Shaping a minibinder for a WYL domain-containing protein

How can a small helical protein fit a surface that is part oily and part charged? This site on a WYL domain-containing protein from Eubacteriales mixes aromatic rings, acidic side chains and a stretch of strand. Covering nonpolar surface is favorable, but polar groups that give up water need new partners.

Target sequence: MQSTIDCRNVPLPDLSNEKIFPGWIRVRALLASDMKWRLVEEFGPRCFTEADDGRLLFMADYTDMDNLVSWLLTLGAEAEVLEPEEVRNRIRKIAGELEKIYRS

Starting binder, 68 residues: SSVREEFIRFLRRFLASEDDKDLEEKKRRAISYVKMLGFPETLAGQIRNMSAKHFRKFSRNMLKYLEQ

Folding the sequences together gives this model.
């Protein structure tokens, strides 16, 4: 069955080990255990592992920082980014700006 | 491959239009292509959550990658 190799059957590139886009960000985040259904619905059951305390370790290579941050903000305090520090800092800055807006 | 070439044609057609009508249908098609091409499974979720602006940026980057 692997009987023909011609231009119409050129194997697809190996995409598993390379960053596909400039600016890919490998993110690791801990999510509250009650977020499991949401992760399964949005990303499928293989996007996280369960930590001993029941929290969910989400791991993904994200194609765009702004898209990642947007998604993280929808989770609110149910998620803490562990890595990279760049994303943690971005979330902290936004939280500070929001605190200022809603102070009073 | 024919899937790769189909995805390239889809992306070119999408990017040639400034119309974001039927964005969610276009996202579903892109998700189907990335699954068939073996991209990381989390990419589908990322695409689902994209704004139109993010999806256009993604589409441009993907097209550039595929045409290499």
């Amino acid at each position: 069955m692997q009987s023909t190799i011609d231009c119409r059957n050129v194997p697809l590139p190996d995409l598993s080990n390379e960053k596909i886009f400039p600016g890919w960000i490998r993110v690791r985040a801990l999510l509250a255990s009650d977020m499991k259904w949401r992760l399964v619905e949005e990303f499928g059951p293989r996007c996280f592992t369960e930590a001993d305390d029941g929290r969910l370790l989400f791991m993904a290579d994200y194609t765009d920082m702004d898209n990642l941050v947007s998604w993280l903000l929808t989770l609110g305090a149910e998620a803490e980014v562990l890595e990279p520090e760049e994303v943690r800092n971005r979330i902290r800055k936004i939280a500070g700006e929001l605190e200022k807006i809603y102070r009073s | 491959s024919s899937v790769r070439e189909e995805f390239i044609r889809f992306l070119r057609r999408f990017l040639a239009s400034e119309d974001d009508k039927d964005l969610e249908e276009k996202k579903r098609r892109a998700i189907s292509y990335v699954k068939m091409l073996g991209f990381p499974e989390t990419l589908a979720g990322q695409i689902r959550n994209m704004s139109a602006k993010h999806f256009r940026k993604f589409s441009r980057n993907m097209l550039k990658y595929l045409e290499q």

All structures and binding effects here are computed predictions, not experimental findings. Changes are always to the binder, and each candidate is compared with the working design, the best so far.

What does R4V/Q46R do? R4, in helix 1, has no lasting target contact. Q46, in helix 3, hydrogen-bonds to the backbone of target D61 and T63 and rests against Y62.

Prediction: The pair is expected to reduce affinity sharply, and no reliable binding arrangement emerges. Arginine may fit poorly where glutamine's amide meets the backbone, though R4V could also contribute.

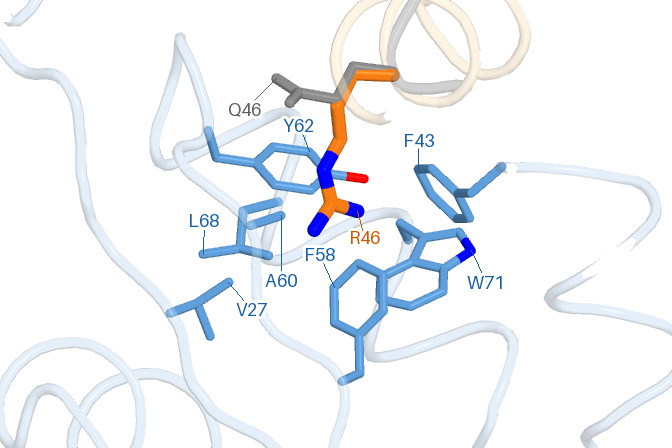
Q46R overlaid on the earlier pose near target F43, A60 and Y62, with the old side chain gray, the new one orange and target residues blue. The close-ups each come from a single predicted structure, whose polar contacts are dashed; the discussion ignores those that don't recur across predictions.

How does F39I/R48M fare? Loop residue F39 touches target I20, while R48 in helix 3 hydrogen-bonds to the backbone of target E42.

Prediction: Affinity is expected to fall. I39 meets target L15 instead, and M48 finds no regular partner. Losing either original contact could be responsible.

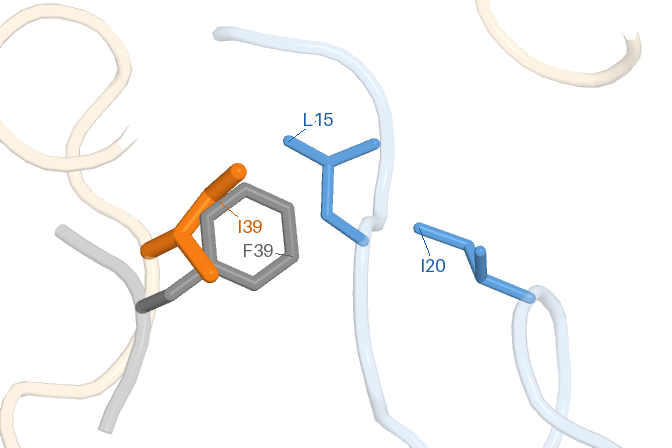
F39I with target L15 and I20.

What about F39L/T42Y? F39 lies against target I20, and T42 in helix 3 against target F43, C47 and A60.

Prediction: This candidate is expected to enhance affinity and becomes the working design. The binder repositions, bringing L39 to target F21. Y42 keeps threonine's partners and adds a hydrogen bond to the target D61 backbone. Tyrosine plausibly suits a nonpolar patch with a polar rim, but its effect is not isolated.

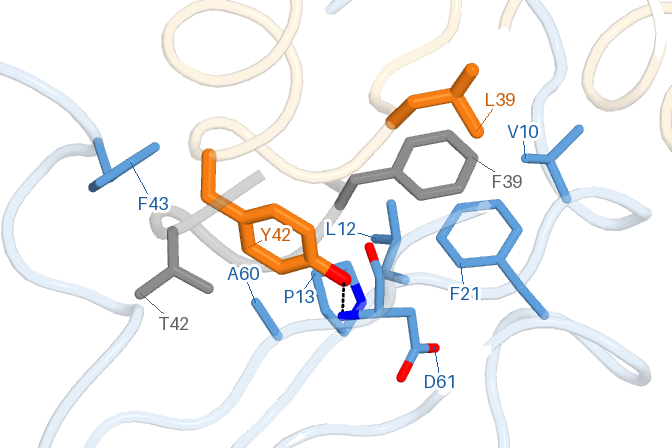
T42Y/F39L with target F21, F43, A60 and D61.

What follows from L39F/H54N? L39 contacts target F21. H54, in helix 4, leans on target D66 and N67 and hydrogen-bonds to the latter.

Prediction: Reduced affinity is expected. F39 still meets target F21, and N54 keeps the bond to N67 but loses D66. That lost coverage may be the cost, although the two changes cannot be separated here.

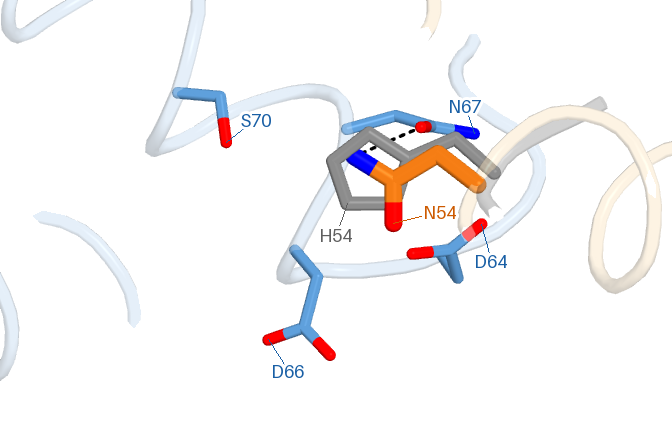
H54N with target D64, D66, N67 and S70.

Where does L37H/L43A lead? L37, in helix 2, makes no persistent target contact, while L43 in helix 3 sits against target W24.

Prediction: A large drop in affinity is expected. Neither new residue engages the target, and binder M62 also loses target W24. Alanine is probably too short to cover that ring, and histidine might disturb the binder's own fold.

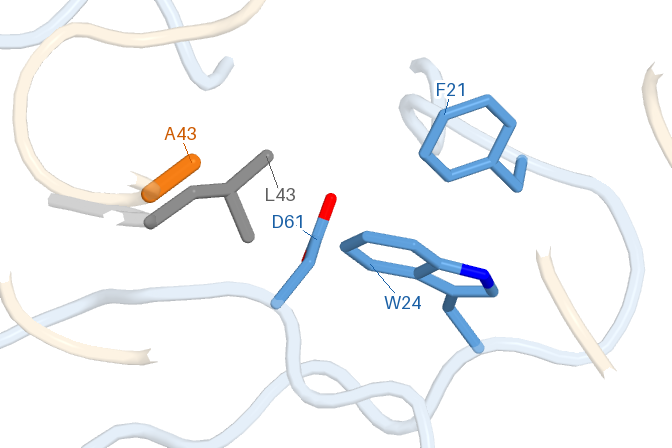
L43A with target F21, W24 and D61.

How does Q46K/N61D compare? Q46 bonds to the target D61 backbone and touches Y62. N61, in helix 4, rests on target T63 and bonds to its backbone.

Prediction: Affinity is expected to fall steeply, with no dependable placement of the binder. Both changes trade a neutral amide, able to donate and accept hydrogen bonds, for a charge that may be harder to accommodate.

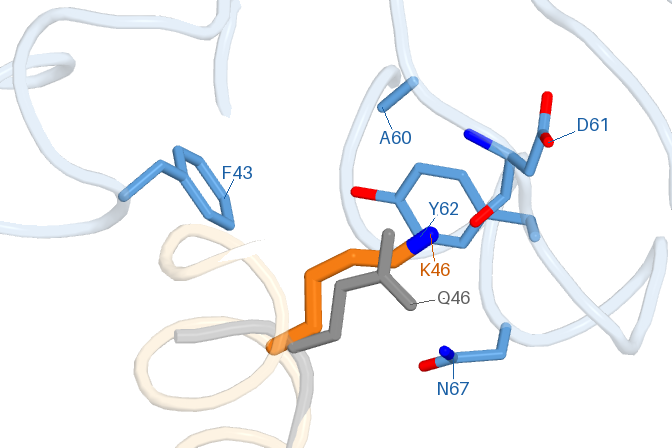
Q46K overlaid on the earlier pose near target A60, D61 and Y62.

What happens with G38Y/E41N? Loop residue G38 has no regular target partner, and E41 in helix 3 only grazes target F43, G44 and P45.

Prediction: These changes are expected to reduce affinity greatly. Y38 gains no lasting contact and N41 just brushes target F43, so contacts explain little. The loop may need glycine's flexibility.

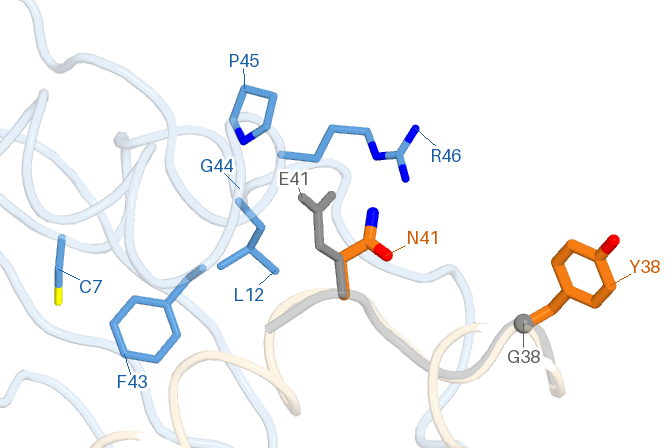
E41N/G38Y with target F43, G44, P45 and R46.

What comes of M62F/Y65D in helix 4? M62 touches target W24, and Y65 touches target F21.

Prediction: Enhanced affinity is expected, and both changes are carried forward. F62 reaches target F21 as well as W24, while D65 stays against F21 and hydrogen-bonds to W24. A ring between the aromatics and an acceptor for the tryptophan NH may together outweigh binder N61's lost hold on target T63.

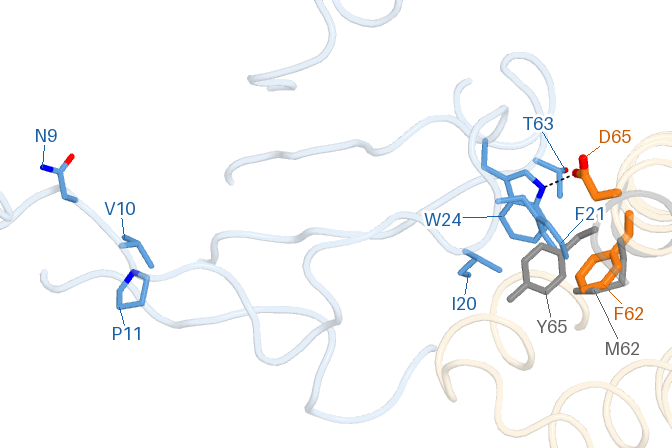
Y65D/M62F with target I20, F21 and W24.

What is the effect of G45V/N49Y in helix 3? G45 lightly touches target E42 and F43, and N49 hydrogen-bonds to target E42.

Prediction: The pair is expected to reduce affinity severely, leaving the binding mode uncertain. Added bulk at either position may hold the helix away from the target.

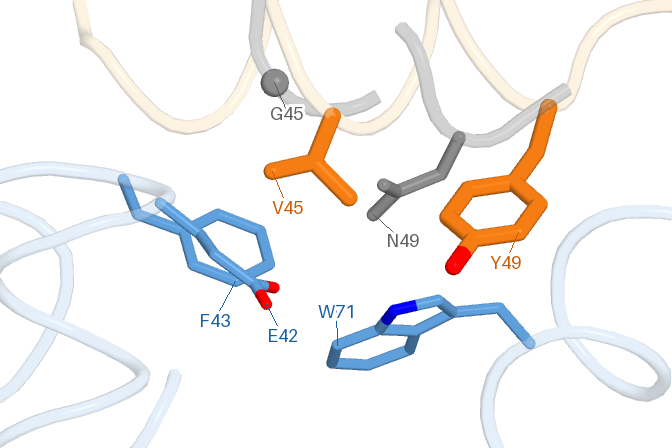
G45V/N49Y with target E42, F43 and W71.

And L43F alone? L43 now nestles against target I20 and W24.

Prediction: Affinity is expected to decline. F43 on the binder keeps both partners, so the contacts offer no clear explanation. Leucine may simply match the space better than a rigid ring.

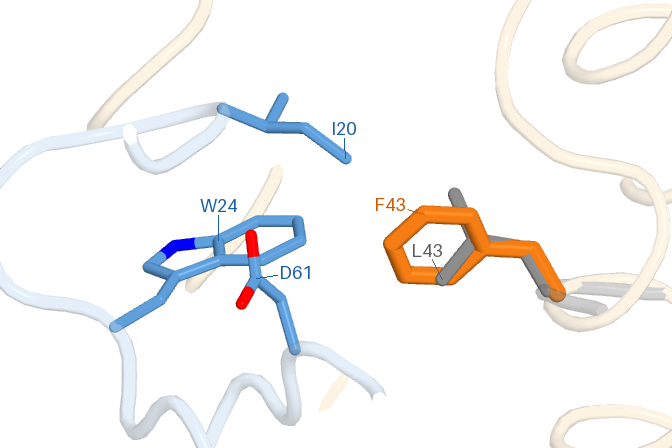
L43F with target I20, W24 and D61.

How does L39F fare by itself? In the working design, L39 only skims target I20.

Prediction: It is expected to enhance affinity and is kept. F39 lies against target I20 and F21, probably covering more nonpolar surface. This casts suspicion on H54N in the earlier pairing, though the surrounding binder has since changed.

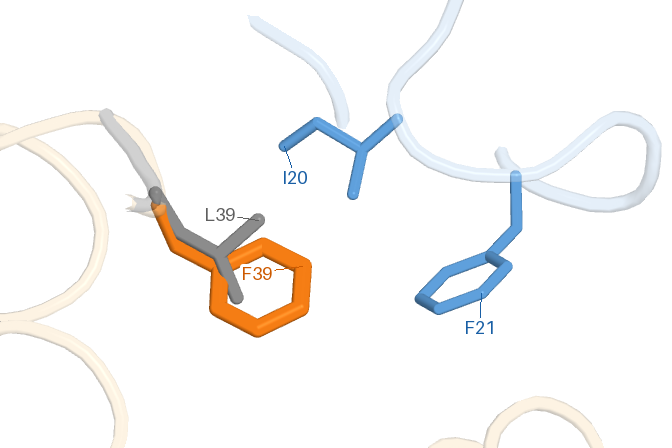
L39F with target I20 and F21.

What about N61D/D65Y? N61 now hydrogen-bonds to target D64, while D65 touches target F21 and bonds to W24.

Prediction: A steep loss of affinity is expected. The binder settles differently, its new aspartate sits near the likewise negative target D64, and Y65 keeps target F21 without the W24 bond. Repulsion and lost hydrogen bonds may both contribute.

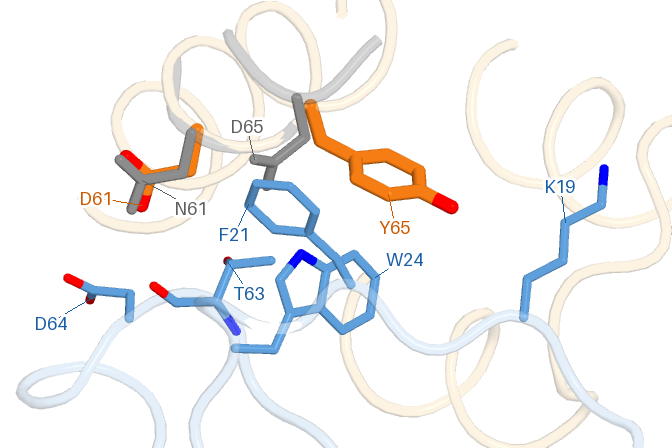
D65Y/N61D with target F21, W24, T63 and D64.

What does Q46S do? Q46 still bonds to the target D61 backbone and lies against Y62.

Prediction: This single change is expected to reduce affinity drastically, and no trustworthy complex results. Serine is polar but probably too short. With the arginine and lysine candidates, this suggests that both glutamine's reach and its neutral amide matter.

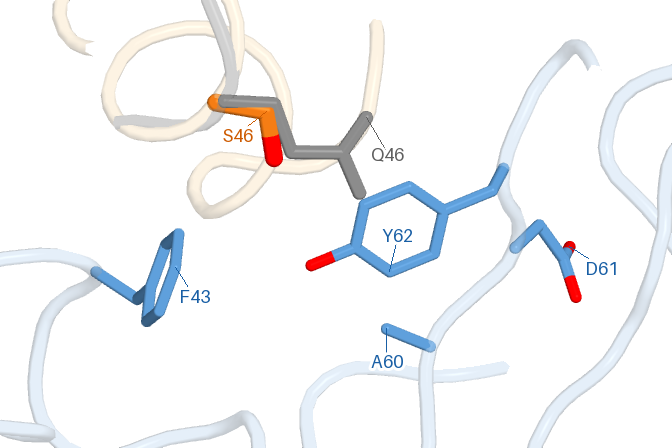
Q46S overlaid on the earlier pose near target A60, D61 and Y62.

Where does M50W/N61S lead? Loop residue M50 touches target N67, and N61 bonds to target D64.

Prediction: Much lower affinity is expected, and the binder cannot be placed reliably. Tryptophan may crowd its site, or serine may fall short of asparagine's partner.

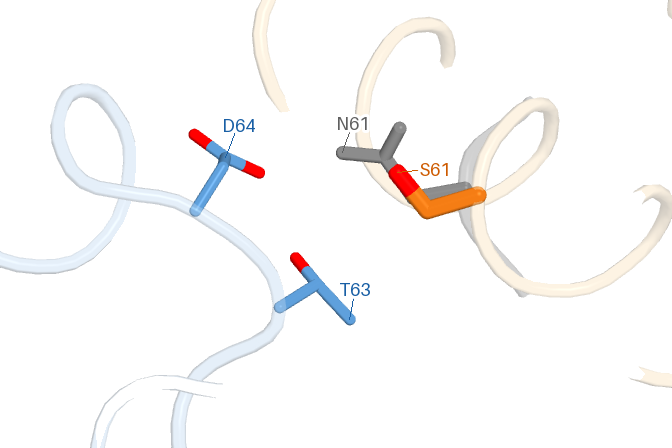
N61S overlaid on the earlier pose near target T63 and D64.

How does E41W/Y42L compare? E41 now forms a salt bridge with target R46. Y42 covers target F43, C47 and A60 and bonds to the D61 backbone.

Prediction: The changes are expected to reduce affinity heavily. W41 finds no stable partner, and L42 keeps the nonpolar contacts without the hydrogen bond. Oily contact alone apparently cannot replace these polar links.

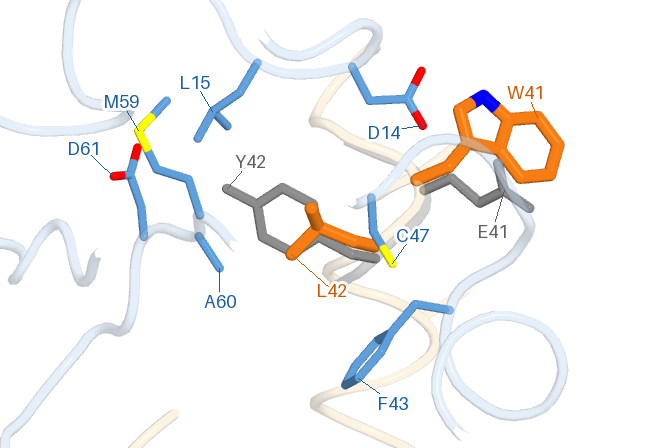
Y42L/E41W with target F43, C47, A60 and D61.

What follows from Y42F/K57M? Y42 bonds to the target D61 backbone beside its nonpolar patch. K57, in helix 4, rests on target D64 and forms a salt bridge with D66.

Prediction: Affinity is expected to drop sharply, with no convincing bound arrangement. The changes remove a hydroxyl and a positive charge, and either loss could be decisive.

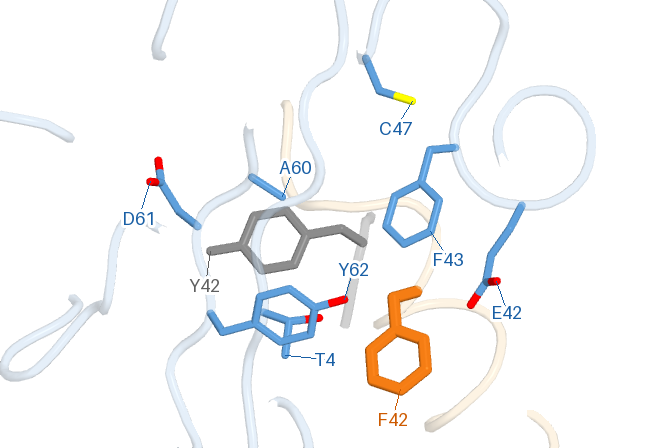
Y42F with target F43, C47, A60 and D61.

The best design overall carries T42Y/M62F/Y65D, with position 39 back to phenylalanine. Its interface is modelled with confidence, and its predicted affinity is far above that of the start.

Final binder: SSVREEFIRFLRRFLASEDDKDLEEKKRRAISYVKMLGFPEYLAGQIRNMSAKHFRKFSRNFLKDLEQ

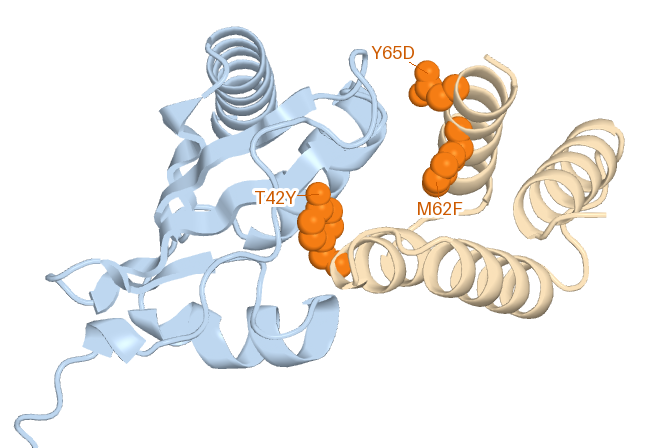
The final complex, with the target pale blue, the binder pale orange and side chains that differ from the start as orange spheres.

The predictions favor a binder that covers target I20, F21 and W24 with F39, L43 and F62, while D65 accepts a hydrogen bond from the tryptophan. Along the target's strand, they favor Y42 and Q46, which combine close packing with bonds to the D61 backbone. Around these, they favor polar partners: binder E41 for target R46, N49 for E42, H54 for N67, K57 for D66 and N61 for D64.

The clearest things to avoid, each tested alone, are serine at binder position 46 and phenylalanine at 43. Paired changes argue less firmly against positive charge at 46, an acid at 61, alanine at 43, added bulk at 38, 45, 49 or 50, and purely nonpolar replacements at 41, 42 or 57.